Scientist: How does a small helical binder grip a surface where exposed hydrophobic side chains sit among polar groups and bare loop backbone? That is the problem on this thiol-disulfide isomerase/thioredoxin from Bacillaceae.

The target sequence: MELKKVTLEEAKEGIEQKRLYFLYLYGTNCSVCHALLPQVEDVLKDFPQITREKLNVHEIPEAAGAFSVFTIPVLLLYVNGKESIREARFVNIESFRSSLNRIVTLLD

The starting minibinder, 77 residues long: DLYEEFKKLRREELEEIAMAADFISEYLYYLREKRKKKGKKGLSKEERRILRRAKEIVYIAVAAINGVDDYEEFYNQ

A model of the two together, with the target as the first chain:
């Protein structure tokens, strides 16, 4: 399931309003980002309760400051508005899956 | 072939290769856009070949960093 591209304001609303909110921070010409994105999307298929969106920090430079982005991609999970997962750059997909499983299992 | 050789490399070596290839691909994308804004042709045939190769290397390195046995399984199936 493909991640929906959002503005900075929409991402902030998602963080505040959703119990589980995932944000993929990427850039237009980031080949690592494009290599990992389908794998992230595949992992998230197993977690339909997580709202998932993506934000292009090259198109929205102020988002890099807002989310403390120093390298891309960055994978963020917010739980009740608080950052609970942060993975950056050369992400191991199975490690990311394990982190999601742990958090989801602990909730409800 | 190339993926089998990448699987033999250490993570640090794969990251260095991926960073170098990613830099090349990002630079060529930048060059293409810069030329387009100046009303010039985009990338030459050779530059397009380099771009494709750099992107391929990034994809192979990322899969190898993830430790999968089958490159196609990681990306397509």
């Amino acid at each position: 399931m493909e991640l929906k591209k959002v503005t900075l304001e929409e991402a902030k609303e998602g963080i505040e309003q959703k119990r589980l909110y995932f944000l993929y921070l990427y850039g237009t010409n980031c080949s690592v980002c494009h290599a990992l994105l389908p794998q992230v999307e595949d992992v998230l298929k197993d977690f339909p309760q997580i709202t998932r969106e993506k934000l292009n920090v090259h198109e929205i430079p102020e988002a890099a400051g807002a989310f403390s982005v120093f390298t891309i991609p960055v994978l963020l999970l917010y739980v009740n508005g608080k950052e609970s997962i942060r993975e950056a750059r050369f992400v191991n997909i199975e490690s990311f899956r394990s982190s999601l499983n742990r958090i989801v299992t602990l909730l409800d | 072939d190339l993926y089998e050789e990448f699987k033999k490399l250490r993570r640090e070596e794969l990251e260095e290769i991926a960073m170098a290839a990613d830099f090349i691909s990002e630079y060529l994308y930048y060059l293409r856009e810069k030329r387009k804004k100046k009303g010039k042709k985009g990338l030459s045939k050779e530059e397009r070949r380099i771009l494709r190769r750099a992107k391929e290397i990034v994809y192979i390195a990322v899969a190898a960093i993830n430790g999968v046995d089958d490159y196609e399984e990681f990306y397509n199936q």

Colleague: All structures and binding verdicts here come from computation, not experiment. Binder helix 2 lies against target Phe90, with its Asp22 forming a salt bridge to target Arg89. Helix 3 covers target Val32, Ala35 and Leu36, and helix 4 reaches target Gln39. Each trial mutates the parent, the best design so far.

Scientist: What do Val58→His and Phe74→Tyr do together?

Colleague: They are predicted to destabilize the complex greatly. In the parent, Val58 rests against target Ser31 and Val32, and Phe74 against target Gln39 and Ile93. The variant cannot be placed reliably, so neither mutation can be singled out.

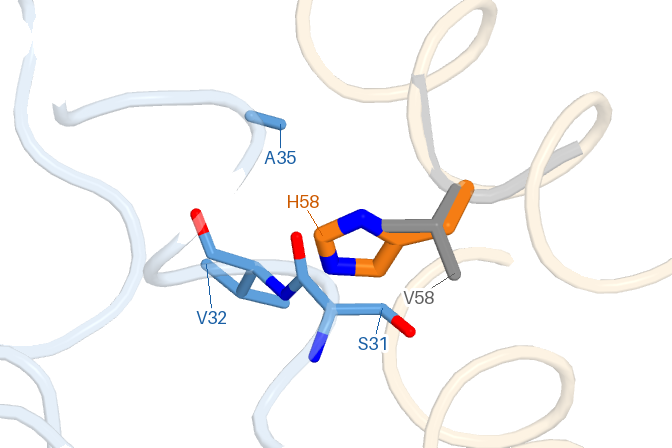
Val58→His overlaid on the parent's pose, with the old side chain gray, the new one orange, and target Ser31, Val32 and Ala35 blue. Dashes in these pictures mark polar contacts in a single prediction; only those that persist from model to model count as bonds in the text.

Scientist: And Glu26→Thr with Tyr75→His?

Colleague: The modelled interaction gets much weaker. Glu26 only grazes target Asn29 and Cys30, while Tyr75 lies on target Ala35. Without a dependable new pose, the cause stays open.

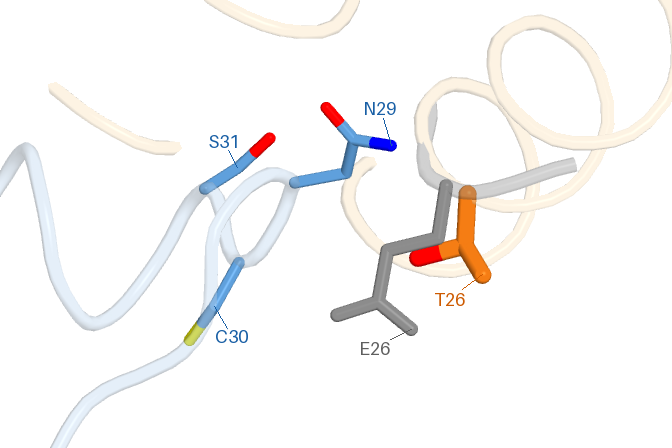
Glu26→Thr beside target Asn29, Cys30 and Ser31.

Scientist: What about Ser25→Lys with Phe74→Val?

Colleague: That design is predicted to bind far worse, and its placement is uncertain. Lysine may not reproduce Ser25's hydrogen bond to target Ser31, and valine offers less packing surface than phenylalanine.

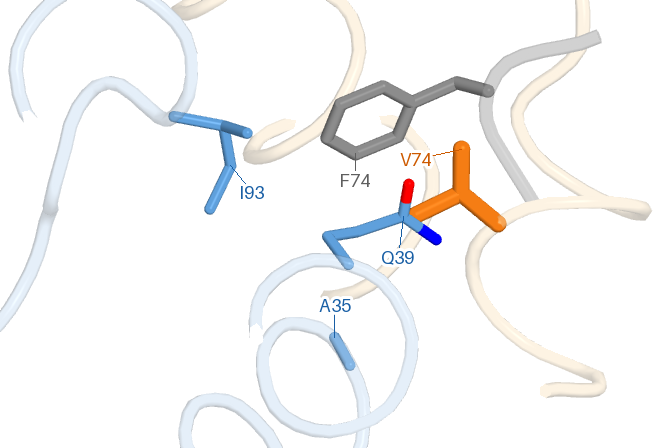
Phe74→Val overlaid on the parent's pose, near target Ala35, Gln39 and Ile93.

Scientist: And Ser25→Gln with Phe74→Tyr?

Colleague: It is far inferior by the score, again without a trustworthy pose. A longer side chain might crowd target Ser31, but the tyrosine could equally be responsible.

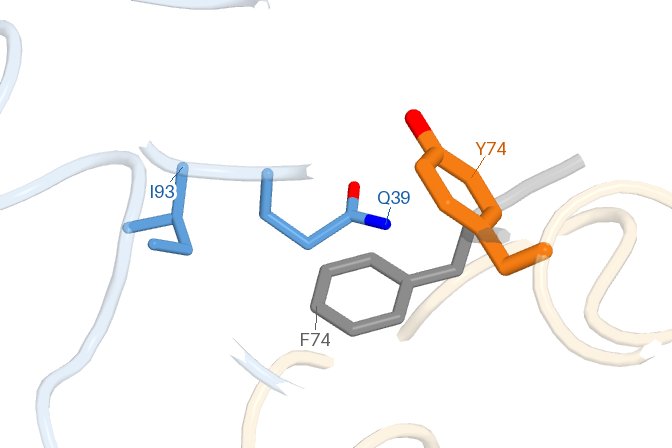
Phe74→Tyr overlaid on the parent's pose, near target Gln39 and Ile93.

Scientist: What does Arg10→Ser do?

Colleague: It is predicted to be neutral, so the parent stays. Neither residue at this loop position keeps steady contact with the target.

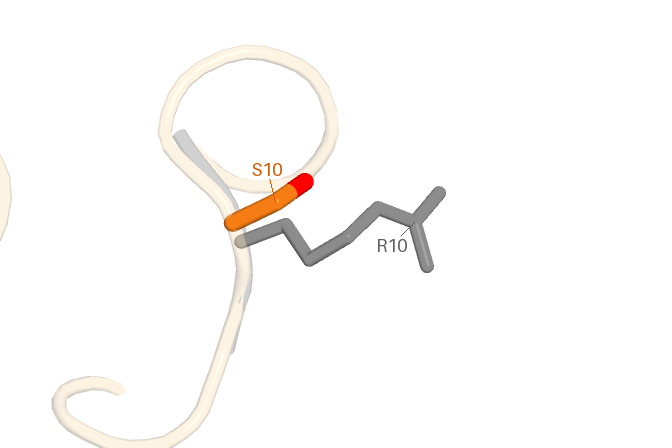
Arg10→Ser, with no target residue close enough to draw.

Scientist: How about Phe74→Gln with Tyr75→Leu?

Colleague: The pair is predicted to be strongly deleterious. Position 74 trades its backbone hydrogen bond to target Gln39, and its packing on that residue and Ile93, for contact with target Pro38. Leu75 loses the tyrosine's hold on target Ala35. Removing both rings plausibly costs this parent too much packing.

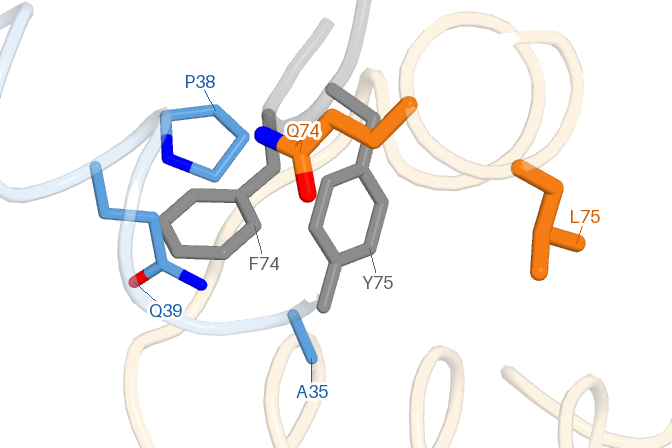
Phe74→Gln and Tyr75→Leu near target Ala35, Pro38 and Gln39, with the parent overlaid on the new pose.

Scientist: And Ala63→Gly with Asp70→Asn?

Colleague: These are predicted to stabilize the complex, and both carry forward. Neither old residue has steady target contact; now both brush target Gln39, and Asn70 also brushes target Ala35. Binder Asn66 gains a hydrogen bond to target Gln39 and packing on target Ile93, while Phe74 releases that glutamine. Removing a methyl group and a charge may let this region settle differently.

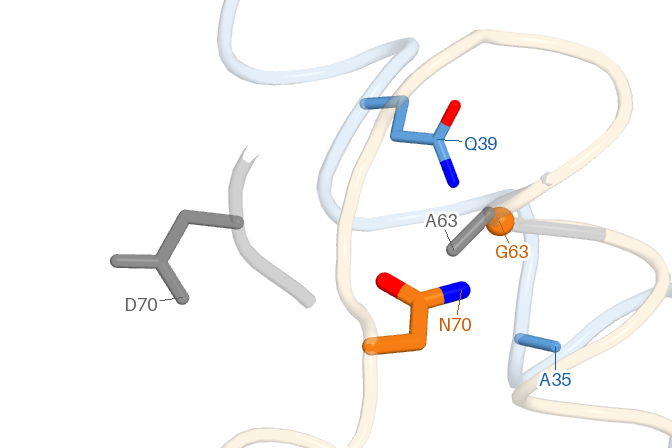
Asp70→Asn and Ala63→Gly near target Ala35 and Gln39, with the earlier binder overlaid on the new pose.

Scientist: What happens with Met19→Glu?

Colleague: The modelled interaction gets stronger, and this becomes the parent. Glutamate keeps methionine's packing against target Phe90 and adds a salt bridge to target Arg89, the likely source of the gain.

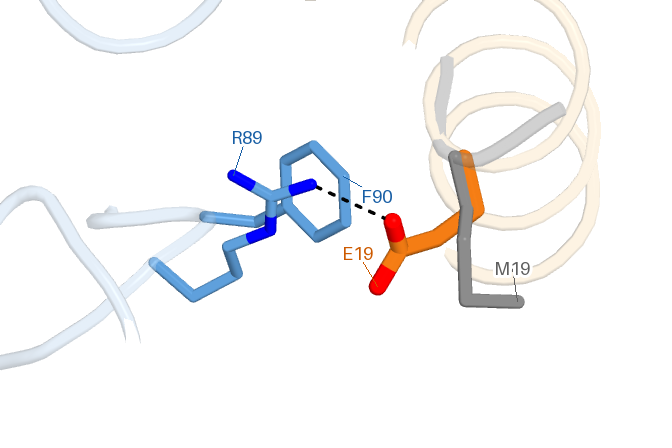
Met19→Glu beside target Arg89 and Phe90.

Scientist: And Tyr29→Ile with Glu73→Asp?

Colleague: The variant is predicted to bind worse. Position 29 still meets target Asn29, and position 73 target Pro38, so the contacts do not explain the loss.

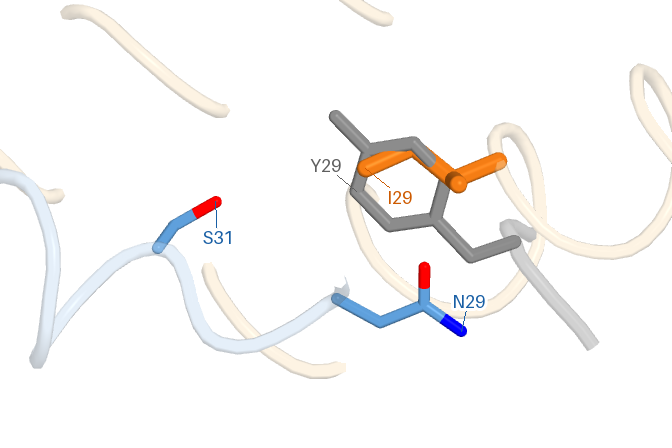
Tyr29→Ile beside target Asn29 and Ser31.

Scientist: How does Phe74→Arg fare?

Colleague: It is inferior by the score. Neither side chain steadily touches the target here. Binder Val62 shifts from target Val32 to Phe90, so the effect may be indirect.

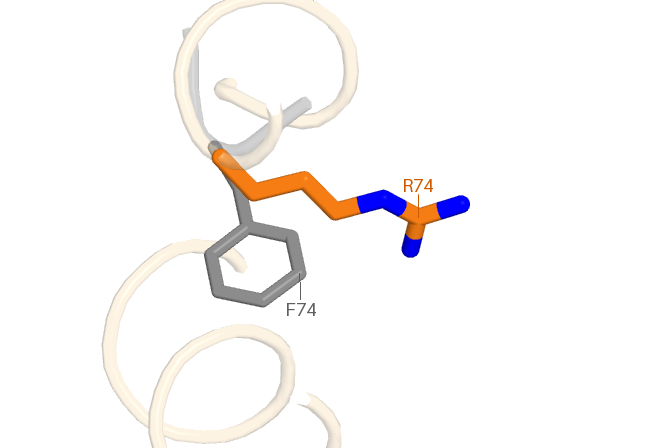
Phe74→Arg, with no target residue near enough to show.

Scientist: What about Glu19→Asp?

Colleague: Predicted binding is about unchanged, and Glu19 stays. Aspartate keeps both the salt bridge to target Arg89 and the packing on target Phe90, suggesting that charge matters more than length.

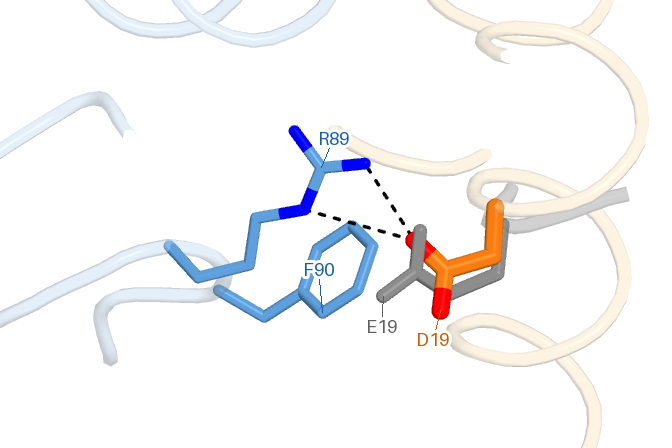
Glu19→Asp beside target Arg89 and Phe90.

Scientist: And Val68→Asp with Tyr71→Thr?

Colleague: Together they are predicted to destabilize the complex. Val68 sits against target Gln39, which aspartate only skims, while position 71 has no steady contact either way. That casts suspicion on position 68 without isolating it.

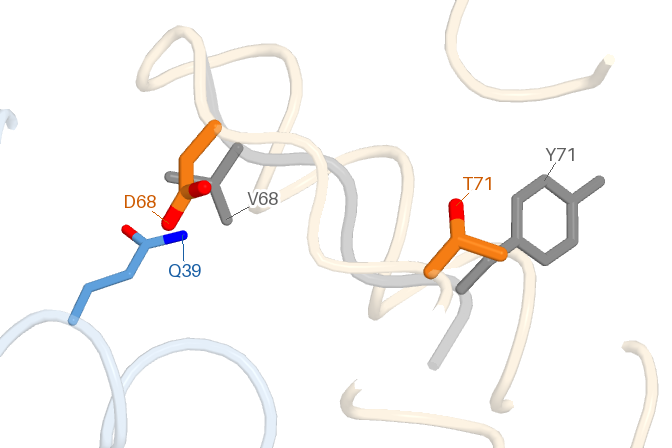
Val68→Asp and Tyr71→Thr, shown with target Gln39.

Scientist: What does Asn66→Met do?

Colleague: It is predicted to bind far worse. Asn66 hydrogen-bonds to target Gln39 and to the backbone of target Val91 and Ile93. Methionine lies against target Leu36 and Gln39 but lacks the amide, and that packing apparently cannot repay the lost bonds.

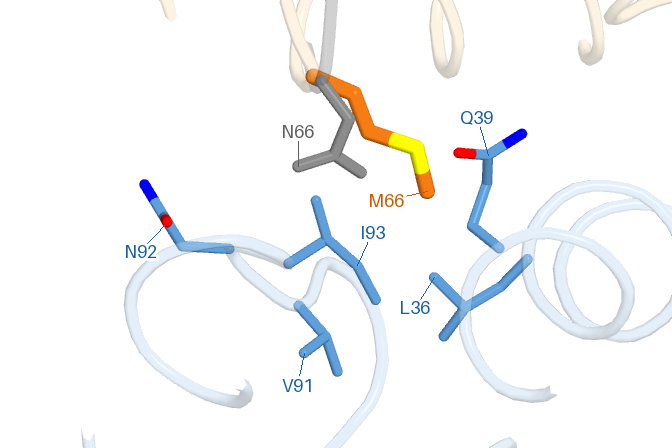
Asn66→Met among target Leu36, Gln39, Val91, Asn92 and Ile93.

Scientist: And Glu19→Asp with Asn70→Asp?

Colleague: The modelled interaction gets much weaker. Asp19 retains its contacts and is neutral alone, which implicates position 70. There, aspartate still grazes target Gln39 but loses the light touch on target Ala35. So small a contact change suggests that the charge itself is unwelcome.

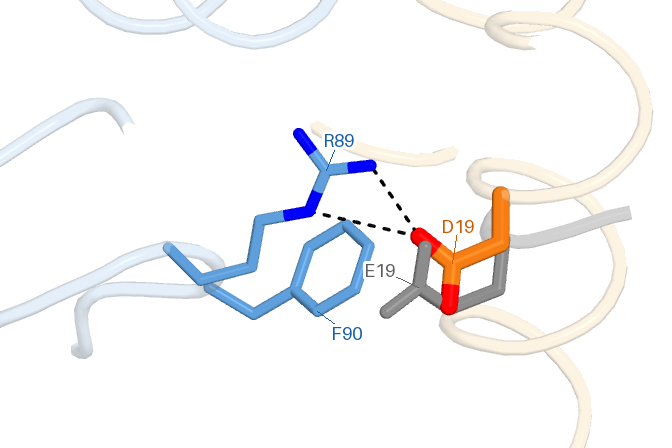
Glu19→Asp next to target Arg89 and Phe90.

Scientist: What about Val68→Asp alone?

Colleague: It is predicted to be strongly deleterious. Aspartate rests on target Gln39 as valine does, so lost contact there is not the explanation. Stripping water from a carboxylate may be the cost.

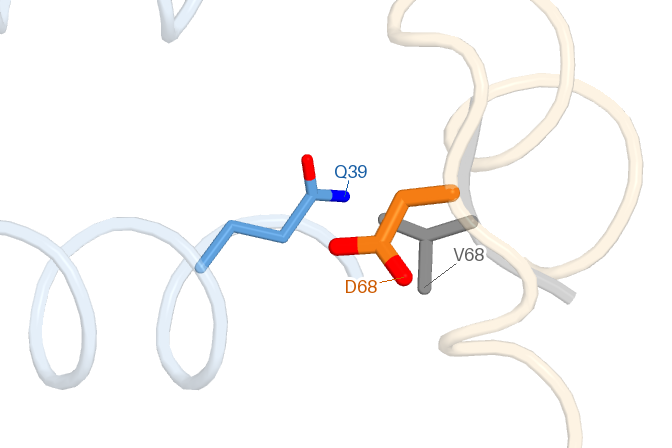
Val68→Asp beside target Gln39.

Scientist: How do Ser25→Ala and Ile65→Met fare?

Colleague: The pair is superior by the score and joins the parent. Position 25 still only skims target Ser31, and position 65 still lies on target Phe90. Elsewhere, binder Arg11 gains a hydrogen bond to the backbone of target Val91 and packing on target Asn92, while Val62 moves from target Val32 to Phe90. A closer fit to that loop may explain the gain, though neither mutation can take sole credit.

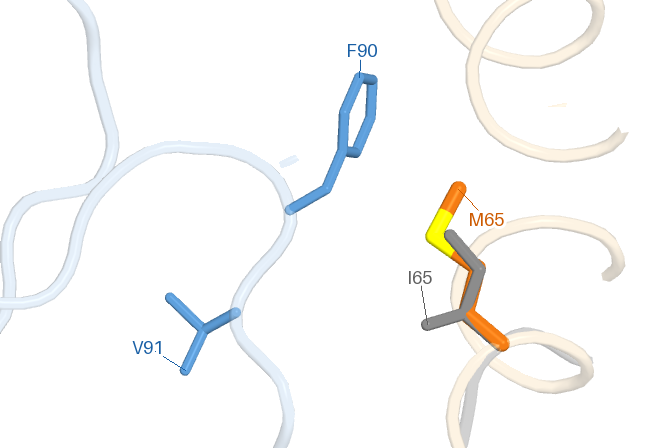
Ile65→Met beside target Phe90 and Val91.

Scientist: And Tyr71→Thr alone?

Colleague: It is predicted to be neutral and is not kept. Neither residue holds the target steadily, and binder Asn70 loses a hydrogen bond to the backbone of target Ala35 at no evident cost.

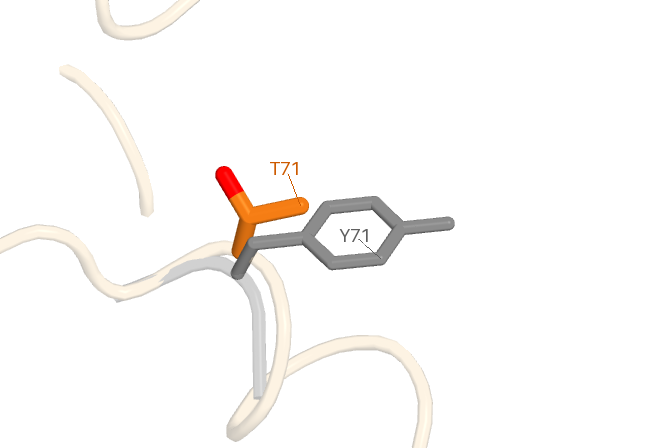
Tyr71→Thr, with no target residue within drawing range.

Scientist: What about Val68→Asp with Phe74→Arg?

Colleague: This variant is predicted to bind worse. Arg74 forms a salt bridge to target Asp42, where Phe74 has no steady contact, but Asp68 keeps little of valine's contact with target Gln39. Binder Val62 also leaves target Phe90. The new ion pair seemingly cannot offset the losses.

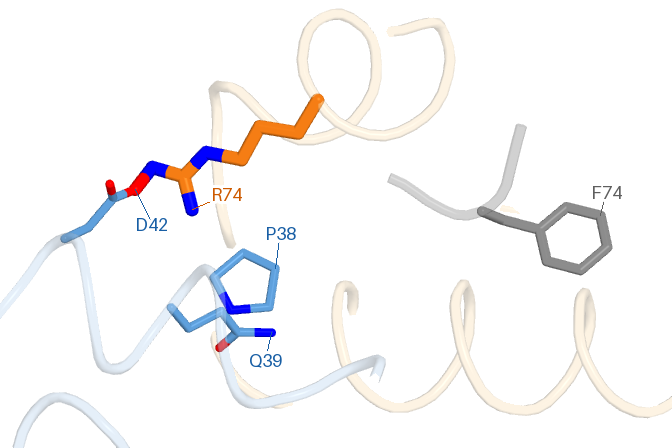
Phe74→Arg near target Pro38, Gln39 and Asp42, with the parent overlaid on the new pose.

Scientist: Which design is best overall?

Colleague: The one carrying Met19→Glu, Ser25→Ala, Ala63→Gly, Ile65→Met and Asp70→Asn. It is predicted to bind far better than the start, with a confidently modelled interface.

Its sequence: DLYEEFKKLRREELEEIAEAADFIAEYLYYLREKRKKKGKKGLSKEERRILRRAKEIVYIAVGAMNGVDNYEEFYNQ

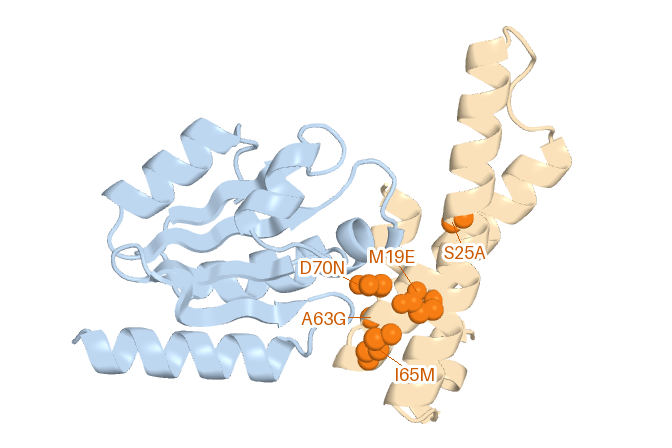
The whole final complex, with the target pale blue, the binder pale orange and the side chains that differ from the start as orange spheres.

Scientist: So what does this target want from a binder?

Colleague: The predictions favor surrounding target Phe90 with nonpolar surface, supplied by binder Ala18, Val62, Met65 and the stems of Glu15 and Glu19. Acids at binder positions 19 and 22 pair with target Arg89, while Arg11 and the amide of Asn66 hydrogen-bond to the target's backbone. Binder Val58, Tyr59 and Val62 cover the target helix from Ser31 to Leu36.

Near target Gln39, the predictions favor uncharged residues: Gly63, Val68 and Asn70, though the glycine is never tested alone. They argue against aspartate at 68 or 70, methionine at 66 and arginine at 74. Long side chains at 25, and losing the rings at both 74 and 75, also look risky, but that evidence comes only from paired mutations.